Student: The target is a DUF4174 domain-containing protein: MKKIALILLTALSISANAQTKQSNMKEQKNYTIMLLMNATAKWLSLNRAERSAFFEKEVIPIFSKVGENTKINLYDSEYFHSSVSDFMIINTTHLDEYELIIELLRDTKIYGAPYFDIKDIIIGQENLFESFNEKFKSFN

The starting nanobody is: QLQLVESGGGLVQAGGSMRLSCAASGSISGYSMGWHRQAPGKQRELVAAILDDSTYYDDSVKGRFTISRDNTKNTVYLQMNSLKVEDTAVYYCARSRYYELQKIYWGQGTQVTVSS

Structure prediction before any mutation:
Amino acid sequence: MKKIALILLTALSISANAQTKQSNMKEQKNYTIMLLMNATAKWLSLNRAERSAFFEKEVIPIFSKVGENTKINLYDSEYFHSSVSDFMIINTTHLDEYELIIELLRDTKIYGAPYFDIKDIIIGQENLFESFNEKFKSFN
Amino acid sequence: QLQLVESGGGLVQAGGSMRLSCAASGSISGYSMGWHRQAPGKQRELVAAILDDSTYYDDSVKGRFTISRDNTKNTVYLQMNSLKVEDTAVYYCARSRYYELQKIYWGQGTQVTVSS
Repeated sequence: MKKIALILLTALSISANAQTKQSNMKEQKNYTIMLLMNATAKWLSLNRAERSAFFEKEVIPIFSKVGENTKINLYDSEYFHSSVSDFMIINTTHLDEYELIIELLRDTKIYGAPYFDIKDIIIGQENLFESFNEKFKSFN
Repeated sequence: QLQLVESGGGLVQAGGSMRLSCAASGSISGYSMGWHRQAPGKQRELVAAILDDSTYYDDSVKGRFTISRDNTKNTVYLQMNSLKVEDTAVYYCARSRYYELQKIYWGQGTQVTVSS
């Protein structure tokens, strides 16, 4: 009796936790955004300290607003691609944080001078095919 | 953990000079080193930066302030000449790198007070 009751309570706990996790996974999806850019002549006319100062003054404060749920990495690609000099990889569970970044960046010289031409934006989600398979099973 | 420790602040009369130092606990070679300042009730502002042999100065300090570095001592300096009352602020040393967009290291700050 006591062992059976403990097993049932443990099983209910595990099942409840699994249901909550599965529900939260739909709301906690990870997005990967690639922002492909090309440096303009205006950007290239700056010296290295001026470029760093611009990022330190205008760009880093924007990206610091989103640091807990959004991770951003910048890559040099001018040695490897003729029309994309740099790209960002933005990983986030909160698309509104990505939207905030873009809204704020549009008010800077990134867009205004411009210092960069935005060549493309690619947004993807990890494991969409596997997520579809789980939903498909629940329909059948 | 990188530490940045500022020194050299204090009280100075208008028209005077002062040199700030920032000692880093790790290498500064290849990083952008900057001096920011924050006056009471104002936002922190970048006043000078150095990366390799390149420098940047805010227009309010051009010709009066000189940033320099000594990579062998992991130290960056700010020489401040012809000081004005409006230069009164807490001055912060910072280390950053262009492609580390969410990471900037700050010192504790040193008070500079310019009296008339």

Tutor: All structures and binding changes here are computed predictions, unconfirmed by measurement.

Student: What happens with binder tyrosine 56 to phenylalanine and glutamine 102 to arginine?

Tutor: Tyr56, in CDR2, lies against target Ala49, Glu50 and Ala53. Gln102, in CDR3, hydrogen-bonds to the target backbone at Phe63, Thr70 and Ile72. The modelled interface deteriorates. Phe56 keeps its neighbours, while Arg102 gives up Ile72 and reaches the backbone of target Val66 and Gly67. Arginine may be too long here, though neither mutation is isolated.

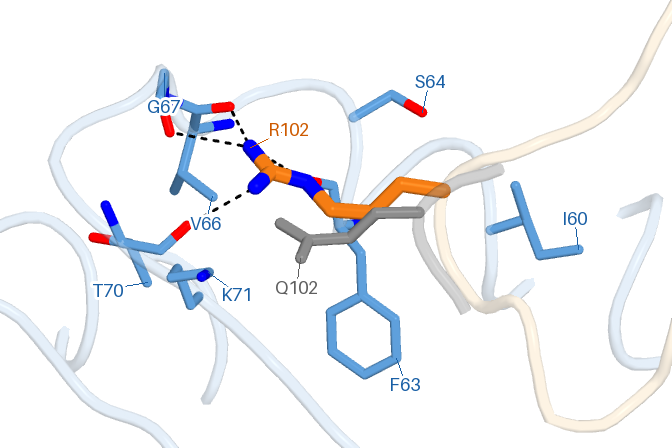
Glutamine 102 (gray) to arginine (orange), with target residues including Phe63, Val66 and Thr70 in blue. Here and below, any dashes link polar atoms that lie close in one sampled model; some don't hold up in repeat predictions, and the text doesn't count them.

Student: How about serine 32 to leucine with leucine 51 to isoleucine?

Tutor: Ser32, in CDR1, grazes target Ser52 and Glu56; Leu51, in CDR2, rests on target Arg48 and Ala49. Against the incumbent, still the starting design, the modelled interface deteriorates. Leu32 makes fuller contact and Ile51 keeps its partners, but CDR3 loses some packing on target Leu74 and Met88, perhaps because the binder shifts.

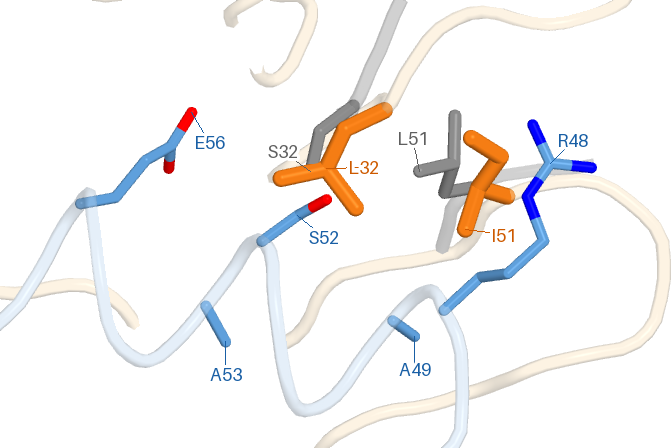
Leucine 51 to isoleucine and serine 32 to leucine, beside target Arg48, Ala49, Ser52 and Glu56.

Student: And serine 54 to asparagine with tyrosine 56 to isoleucine?

Tutor: Ser54, in CDR2, touches target Asn47, Arg48 and Ala49, at the start of the helix that binder Tyr56 covers. The modelled interface deteriorates sharply, and the variant cannot be placed reliably. A small residue and a flat ring may suit this surface better.

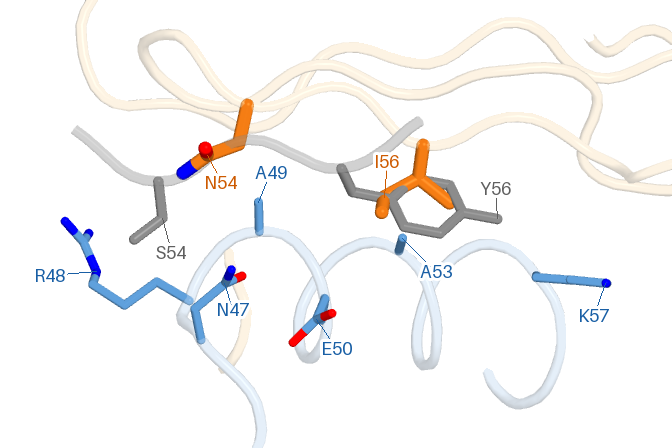
Tyrosine 56 to isoleucine and serine 54 to asparagine, near target Asn47, Ala49 and Ala53.

Student: What of serine 54 to lysine and leucine 101 to aspartate?

Tutor: Ser54 meets that helix tip, while Leu101, in CDR3, nestles among target Phe55, Phe63, Leu74 and Met88. There is a large deterioration, with no dependable binding geometry. Burying a charge in that hydrophobic patch is probably costly, although the lysine may contribute.

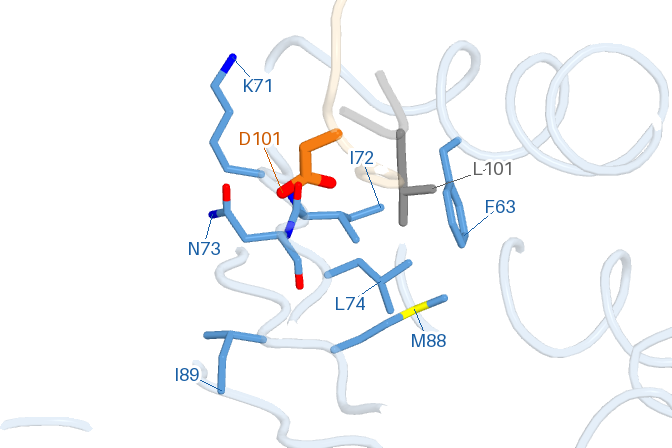
Leucine 101 to aspartate, overlaid on the earlier pose, with target Phe63, Leu74 and Met88.

Student: Tyrosine 56 to arginine with tyrosine 98 to proline?

Tutor: Tyr56 covers the target helix. Tyr98, in CDR3, contacts target Trp43, Phe55 and Leu74 and hydrogen-bonds to Asp86. The modelled interface deteriorates greatly, leaving the pose uncertain. Both rings are gone, and proline may also distort the loop.

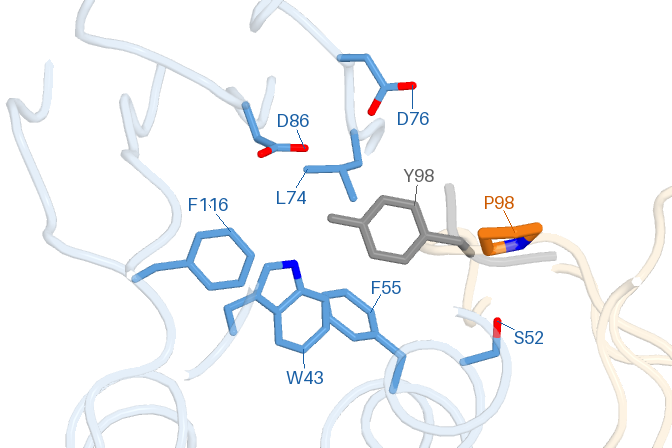
Tyrosine 98 to proline, overlaid on the earlier pose, with target Trp43, Phe55, Leu74 and Asp86.

Student: What about serine 32 to proline and serine 96 to aspartate?

Tutor: Both serines brush target Glu56, and Ser96, in CDR3, also skims target Ile60. This variant's modelled interface deteriorates badly, and no convincing arrangement emerges. Aspartate might repel Glu56, or proline might strain CDR1.

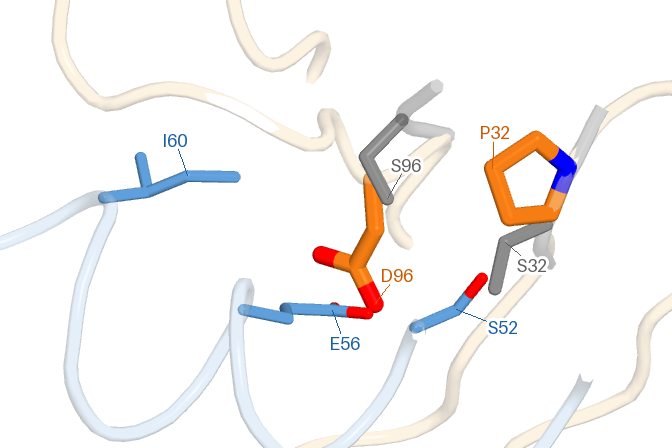
Serine 96 to aspartate and serine 32 to proline, overlaid on the earlier pose, with target Ser52, Glu56 and Ile60.

Student: And tyrosine 98 to lysine?

Tutor: That replaces the ring lying against target Trp43, Phe55 and Leu74 and bonded to Asp86. The modelled interface improves, making this variant the incumbent. Lys98 still touches Leu74 and forms a salt bridge with target Asp76, while binder Leu101 trades target Met88 for Ile72. Lysine plausibly suits this mixed surface, its hydrocarbon stem crossing the nonpolar part and its charged tip reaching the acidic edge.

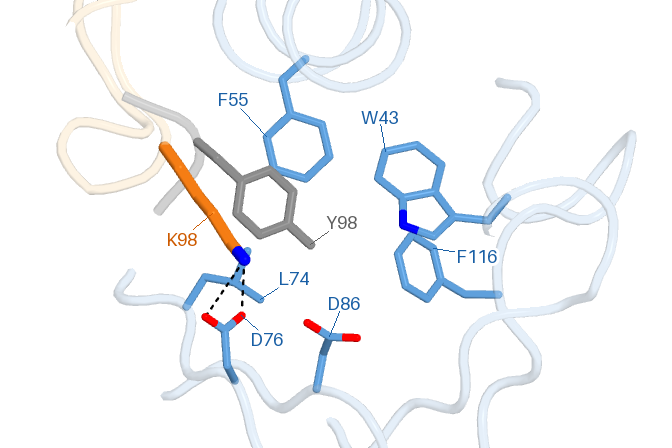
Tyrosine 98 to lysine, among target Phe55, Leu74, Asp76 and Asp86.

Student: What does glutamate 100 to methionine do?

Tutor: Glu100, in CDR3, has only marginal contact with target Ile60. The modelled interface deteriorates severely, without a trustworthy pose. The contacts do not explain why.

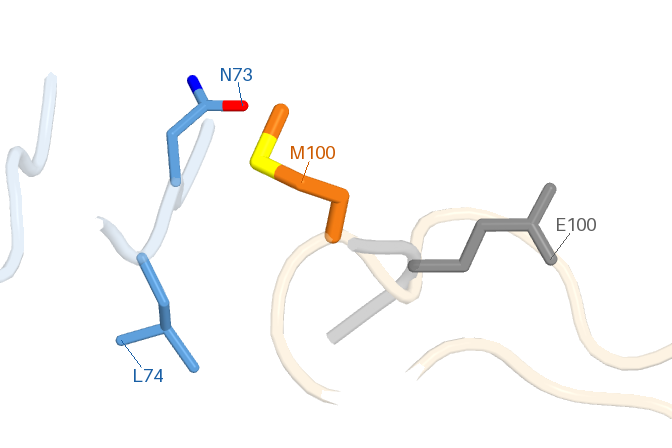
Glutamate 100 to methionine, with target Asn73 and Leu74.

Student: Alanine 94 to arginine with isoleucine 104 to tryptophan?

Tutor: These sit toward opposite ends of CDR3, Ala94 just reaching target Glu56 and Ile104 resting on target Glu56 and Ile60. The deterioration is large, and the binder's placement is unresolved. Two much bulkier side chains may simply not fit against the helix.

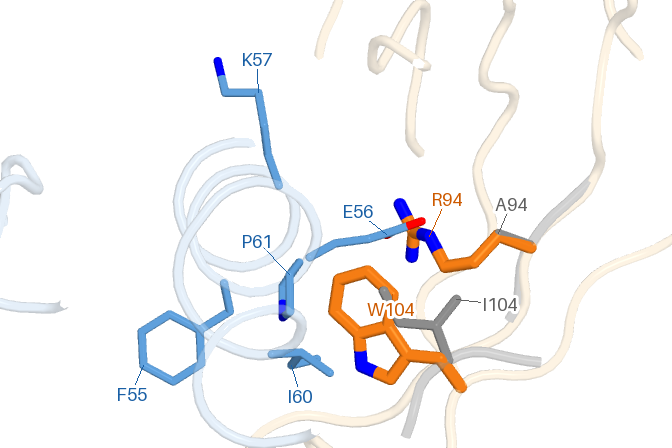
Isoleucine 104 to tryptophan and alanine 94 to arginine, overlaid on the earlier pose, with target Glu56 and Ile60.

Student: How do tyrosine 56 to valine and lysine 103 to glutamine fare?

Tutor: Tyr56 spans target Ala49, Glu50 and Ala53; Lys103, in CDR3, grazes target Ile60. The modelled interface deteriorates. Gln103 remains peripheral, Val56 misses Ala53, and binder Ser96 loses the hydrogen bond it makes to target Glu56 in the incumbent. Those losses may outweigh gains elsewhere, including a salt bridge from binder Asp52 to target Arg48.

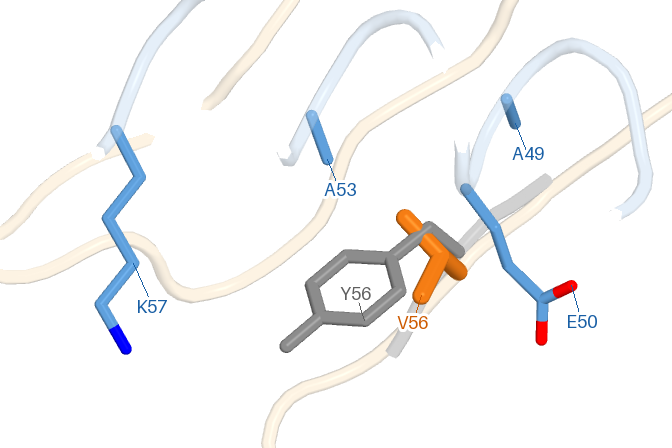
Tyrosine 56 to valine, beside target Ala49, Glu50 and Ala53.

Student: And glutamine 102 to glycine with lysine 103 to leucine?

Tutor: Gln102 bonds to the target backbone, whereas Lys103 hardly meets the target. The modelled interface deteriorates steeply, with no settled pose. Glycine has no side chain to make those bonds, a likely cause, though leucine could share the blame.

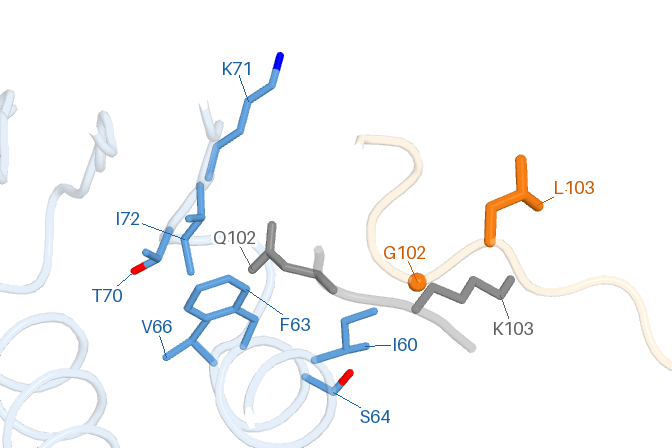
Glutamine 102 to glycine and lysine 103 to leucine, near target Ile60, Phe63, Thr70 and Ile72.

Student: What about glycine 34 to leucine?

Tutor: Gly34, in CDR1, scarcely reaches target Glu56. Here the modelled interface deteriorates. Leu34 presses on Glu56 and other contacts appear, but binder Ile104 leaves Glu56 and binder Gln102 loses its bond to target Thr70. The added bulk may displace CDR3.

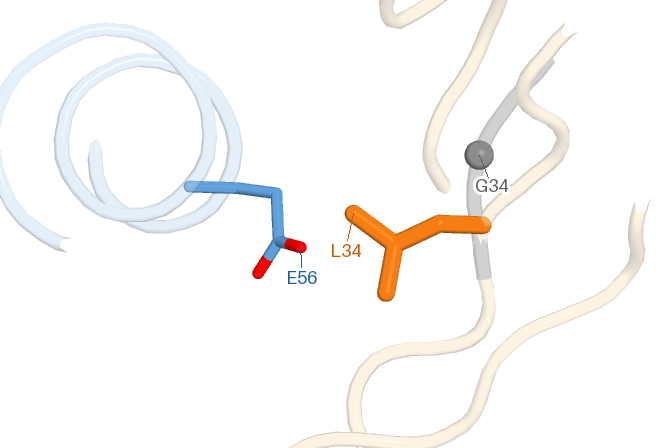
Glycine 34 to leucine, next to target Glu56.

Student: Serine 96 to threonine with isoleucine 104 to serine?

Tutor: Ser96 hydrogen-bonds to target Glu56, and Ile104 leans on target Glu56 and Ile60. The modelled interface deteriorates greatly. Thr96 keeps the bond and adds packing, but Ser104 only skims Ile60, and binder His36 loses packing against Glu56. Removing isoleucine's nonpolar bulk seems the likelier problem.

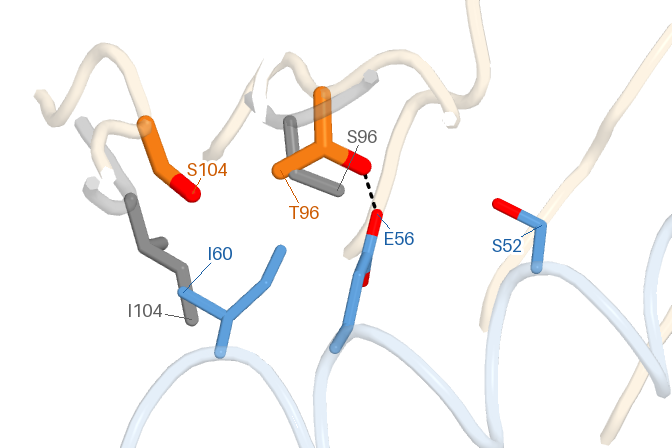
Serine 96 to threonine and isoleucine 104 to serine, with target Glu56 and Ile60.

Student: What happens with serine 54 to valine?

Tutor: In the incumbent, Ser54 touches target Arg48 and Ala49. With valine, the modelled interface deteriorates. Val54 retains only Ala49, and binder Leu101 loses target Phe55. A branched, nonpolar side chain may fit the helix tip less comfortably.

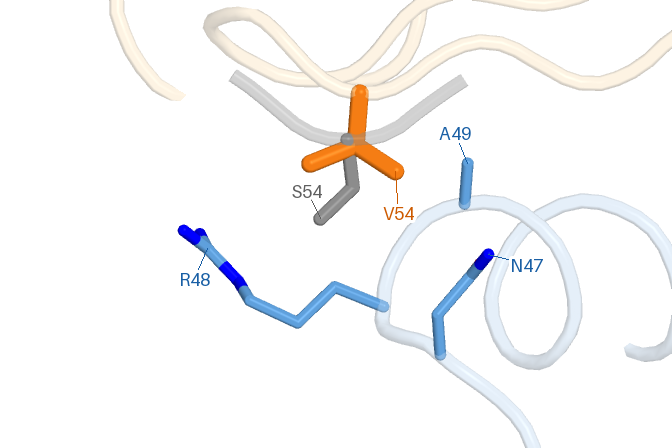
Serine 54 to valine, near target Asn47, Arg48 and Ala49.

Student: And tyrosine 56 to phenylalanine with lysine 103 to glutamate?

Tutor: Tyr56 lies over target Ala49, Glu50 and Ala53, and Lys103 brushes target Ile60. The modelled interface deteriorates sharply. The contacts are unchanged and offer no explanation; either the charge reversal or the missing hydroxyl could matter.

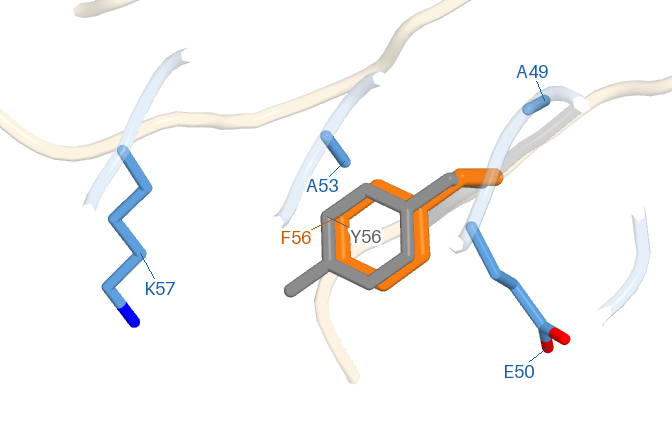
Tyrosine 56 to phenylalanine, with target Ala49, Glu50, Ala53 and Lys57.

Student: How about glutamine 102 to leucine?

Tutor: Gln102 sits against target Phe63 and Ile72, bonding to their backbone and that of Thr70. The deterioration is severe, and no reliable pose is found. Leucine is similar in size but lacks the amide, so this lone mutation suggests that the hydrogen bonds matter.

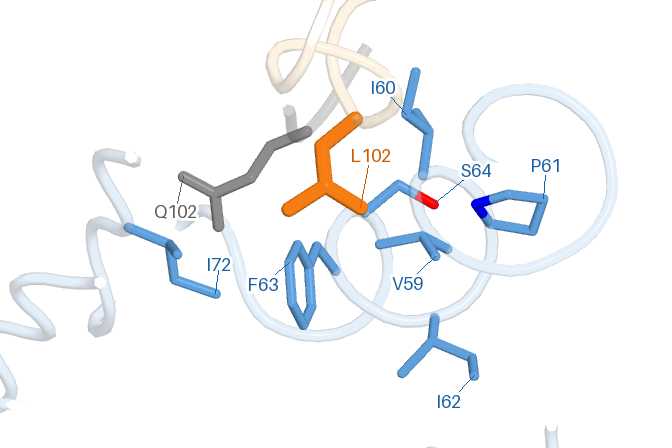
Glutamine 102 to leucine, overlaid on the earlier pose, with target Ile60, Phe63 and Ile72.

Student: What of threonine 55 to asparagine with serine 96 to threonine?

Tutor: Thr55, in CDR2, lightly touches target Asn47 and Ala49; Ser96 bonds to target Glu56. The modelled interface improves, and this variant becomes the incumbent. The Asn55 backbone hydrogen-bonds to Asn47, while Thr96 trades the bond for packing against target Glu56 and Ile60. Binder Ser54 gives up packing but bonds to target Ala49's backbone, and binder Tyr56 bonds to target Lys57. A resettled CDR2 and threonine's extra methyl may both help; their effects cannot be separated.

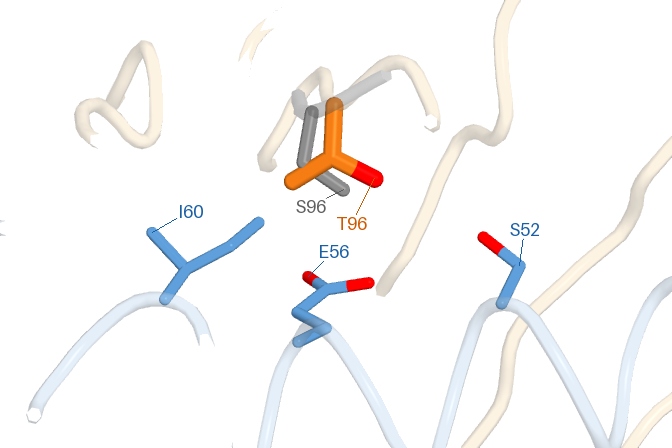
Serine 96 to threonine, beside target Ser52, Glu56 and Ile60.

Student: Which design comes out best overall?

Tutor: The one carrying tyrosine 98 to lysine, threonine 55 to asparagine and serine 96 to threonine. Its modelled interface improves greatly on the start and is predicted with moderate confidence. Its sequence is: QLQLVESGGGLVQAGGSMRLSCAASGSISGYSMGWHRQAPGKQRELVAAILDDSNYYDDSVKGRFTISRDNTKNTVYLQMNSLKVEDTAVYYCARTRKYELQKIYWGQGTQVTVSS

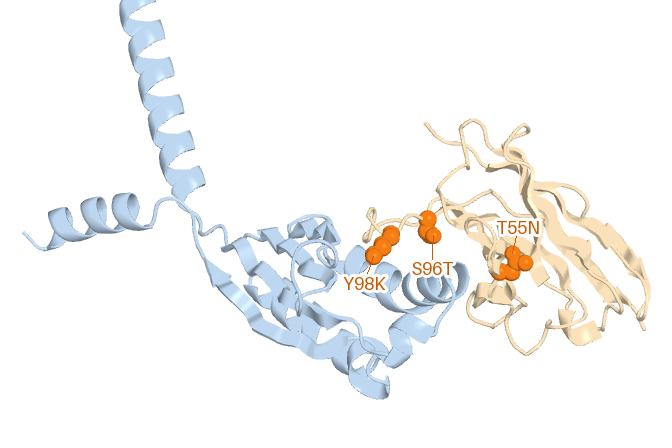
The final complex, with the target pale blue, the binder pale orange and the mutated side chains as orange spheres.

Student: So what does this target want from a binder?

Tutor: In CDR3, the predictions favor Lys98 reaching target Asp76 and Asp86, hydrophobic Leu101 against target Phe55, Phe63 and Leu74, and the Gln102 amide bonding to the target backbone. Single mutations support the choices at 98 and 102; the case for Leu101 rests on its contacts and a paired change.

Along the target helix, they favor moderate bulk from Thr96 and Ile104 near target Ile60, with Gly34 left small and framework His36 bonding to target Glu56. In CDR2, they favor small, polar Ser54, the Asn55 backbone meeting target Asn47, and Tyr56, whose ring covers the helix while it bonds to target Lys57.

They disfavor leucine at binder positions 34 or 102, valine at 54 and methionine at 100. Less certainly, because the mutations come in pairs, they argue against acids at 96, 101 or 103, prolines at 32 or 98, bulky residues at 94 or 104, shrinking Ile104 and replacing Tyr56.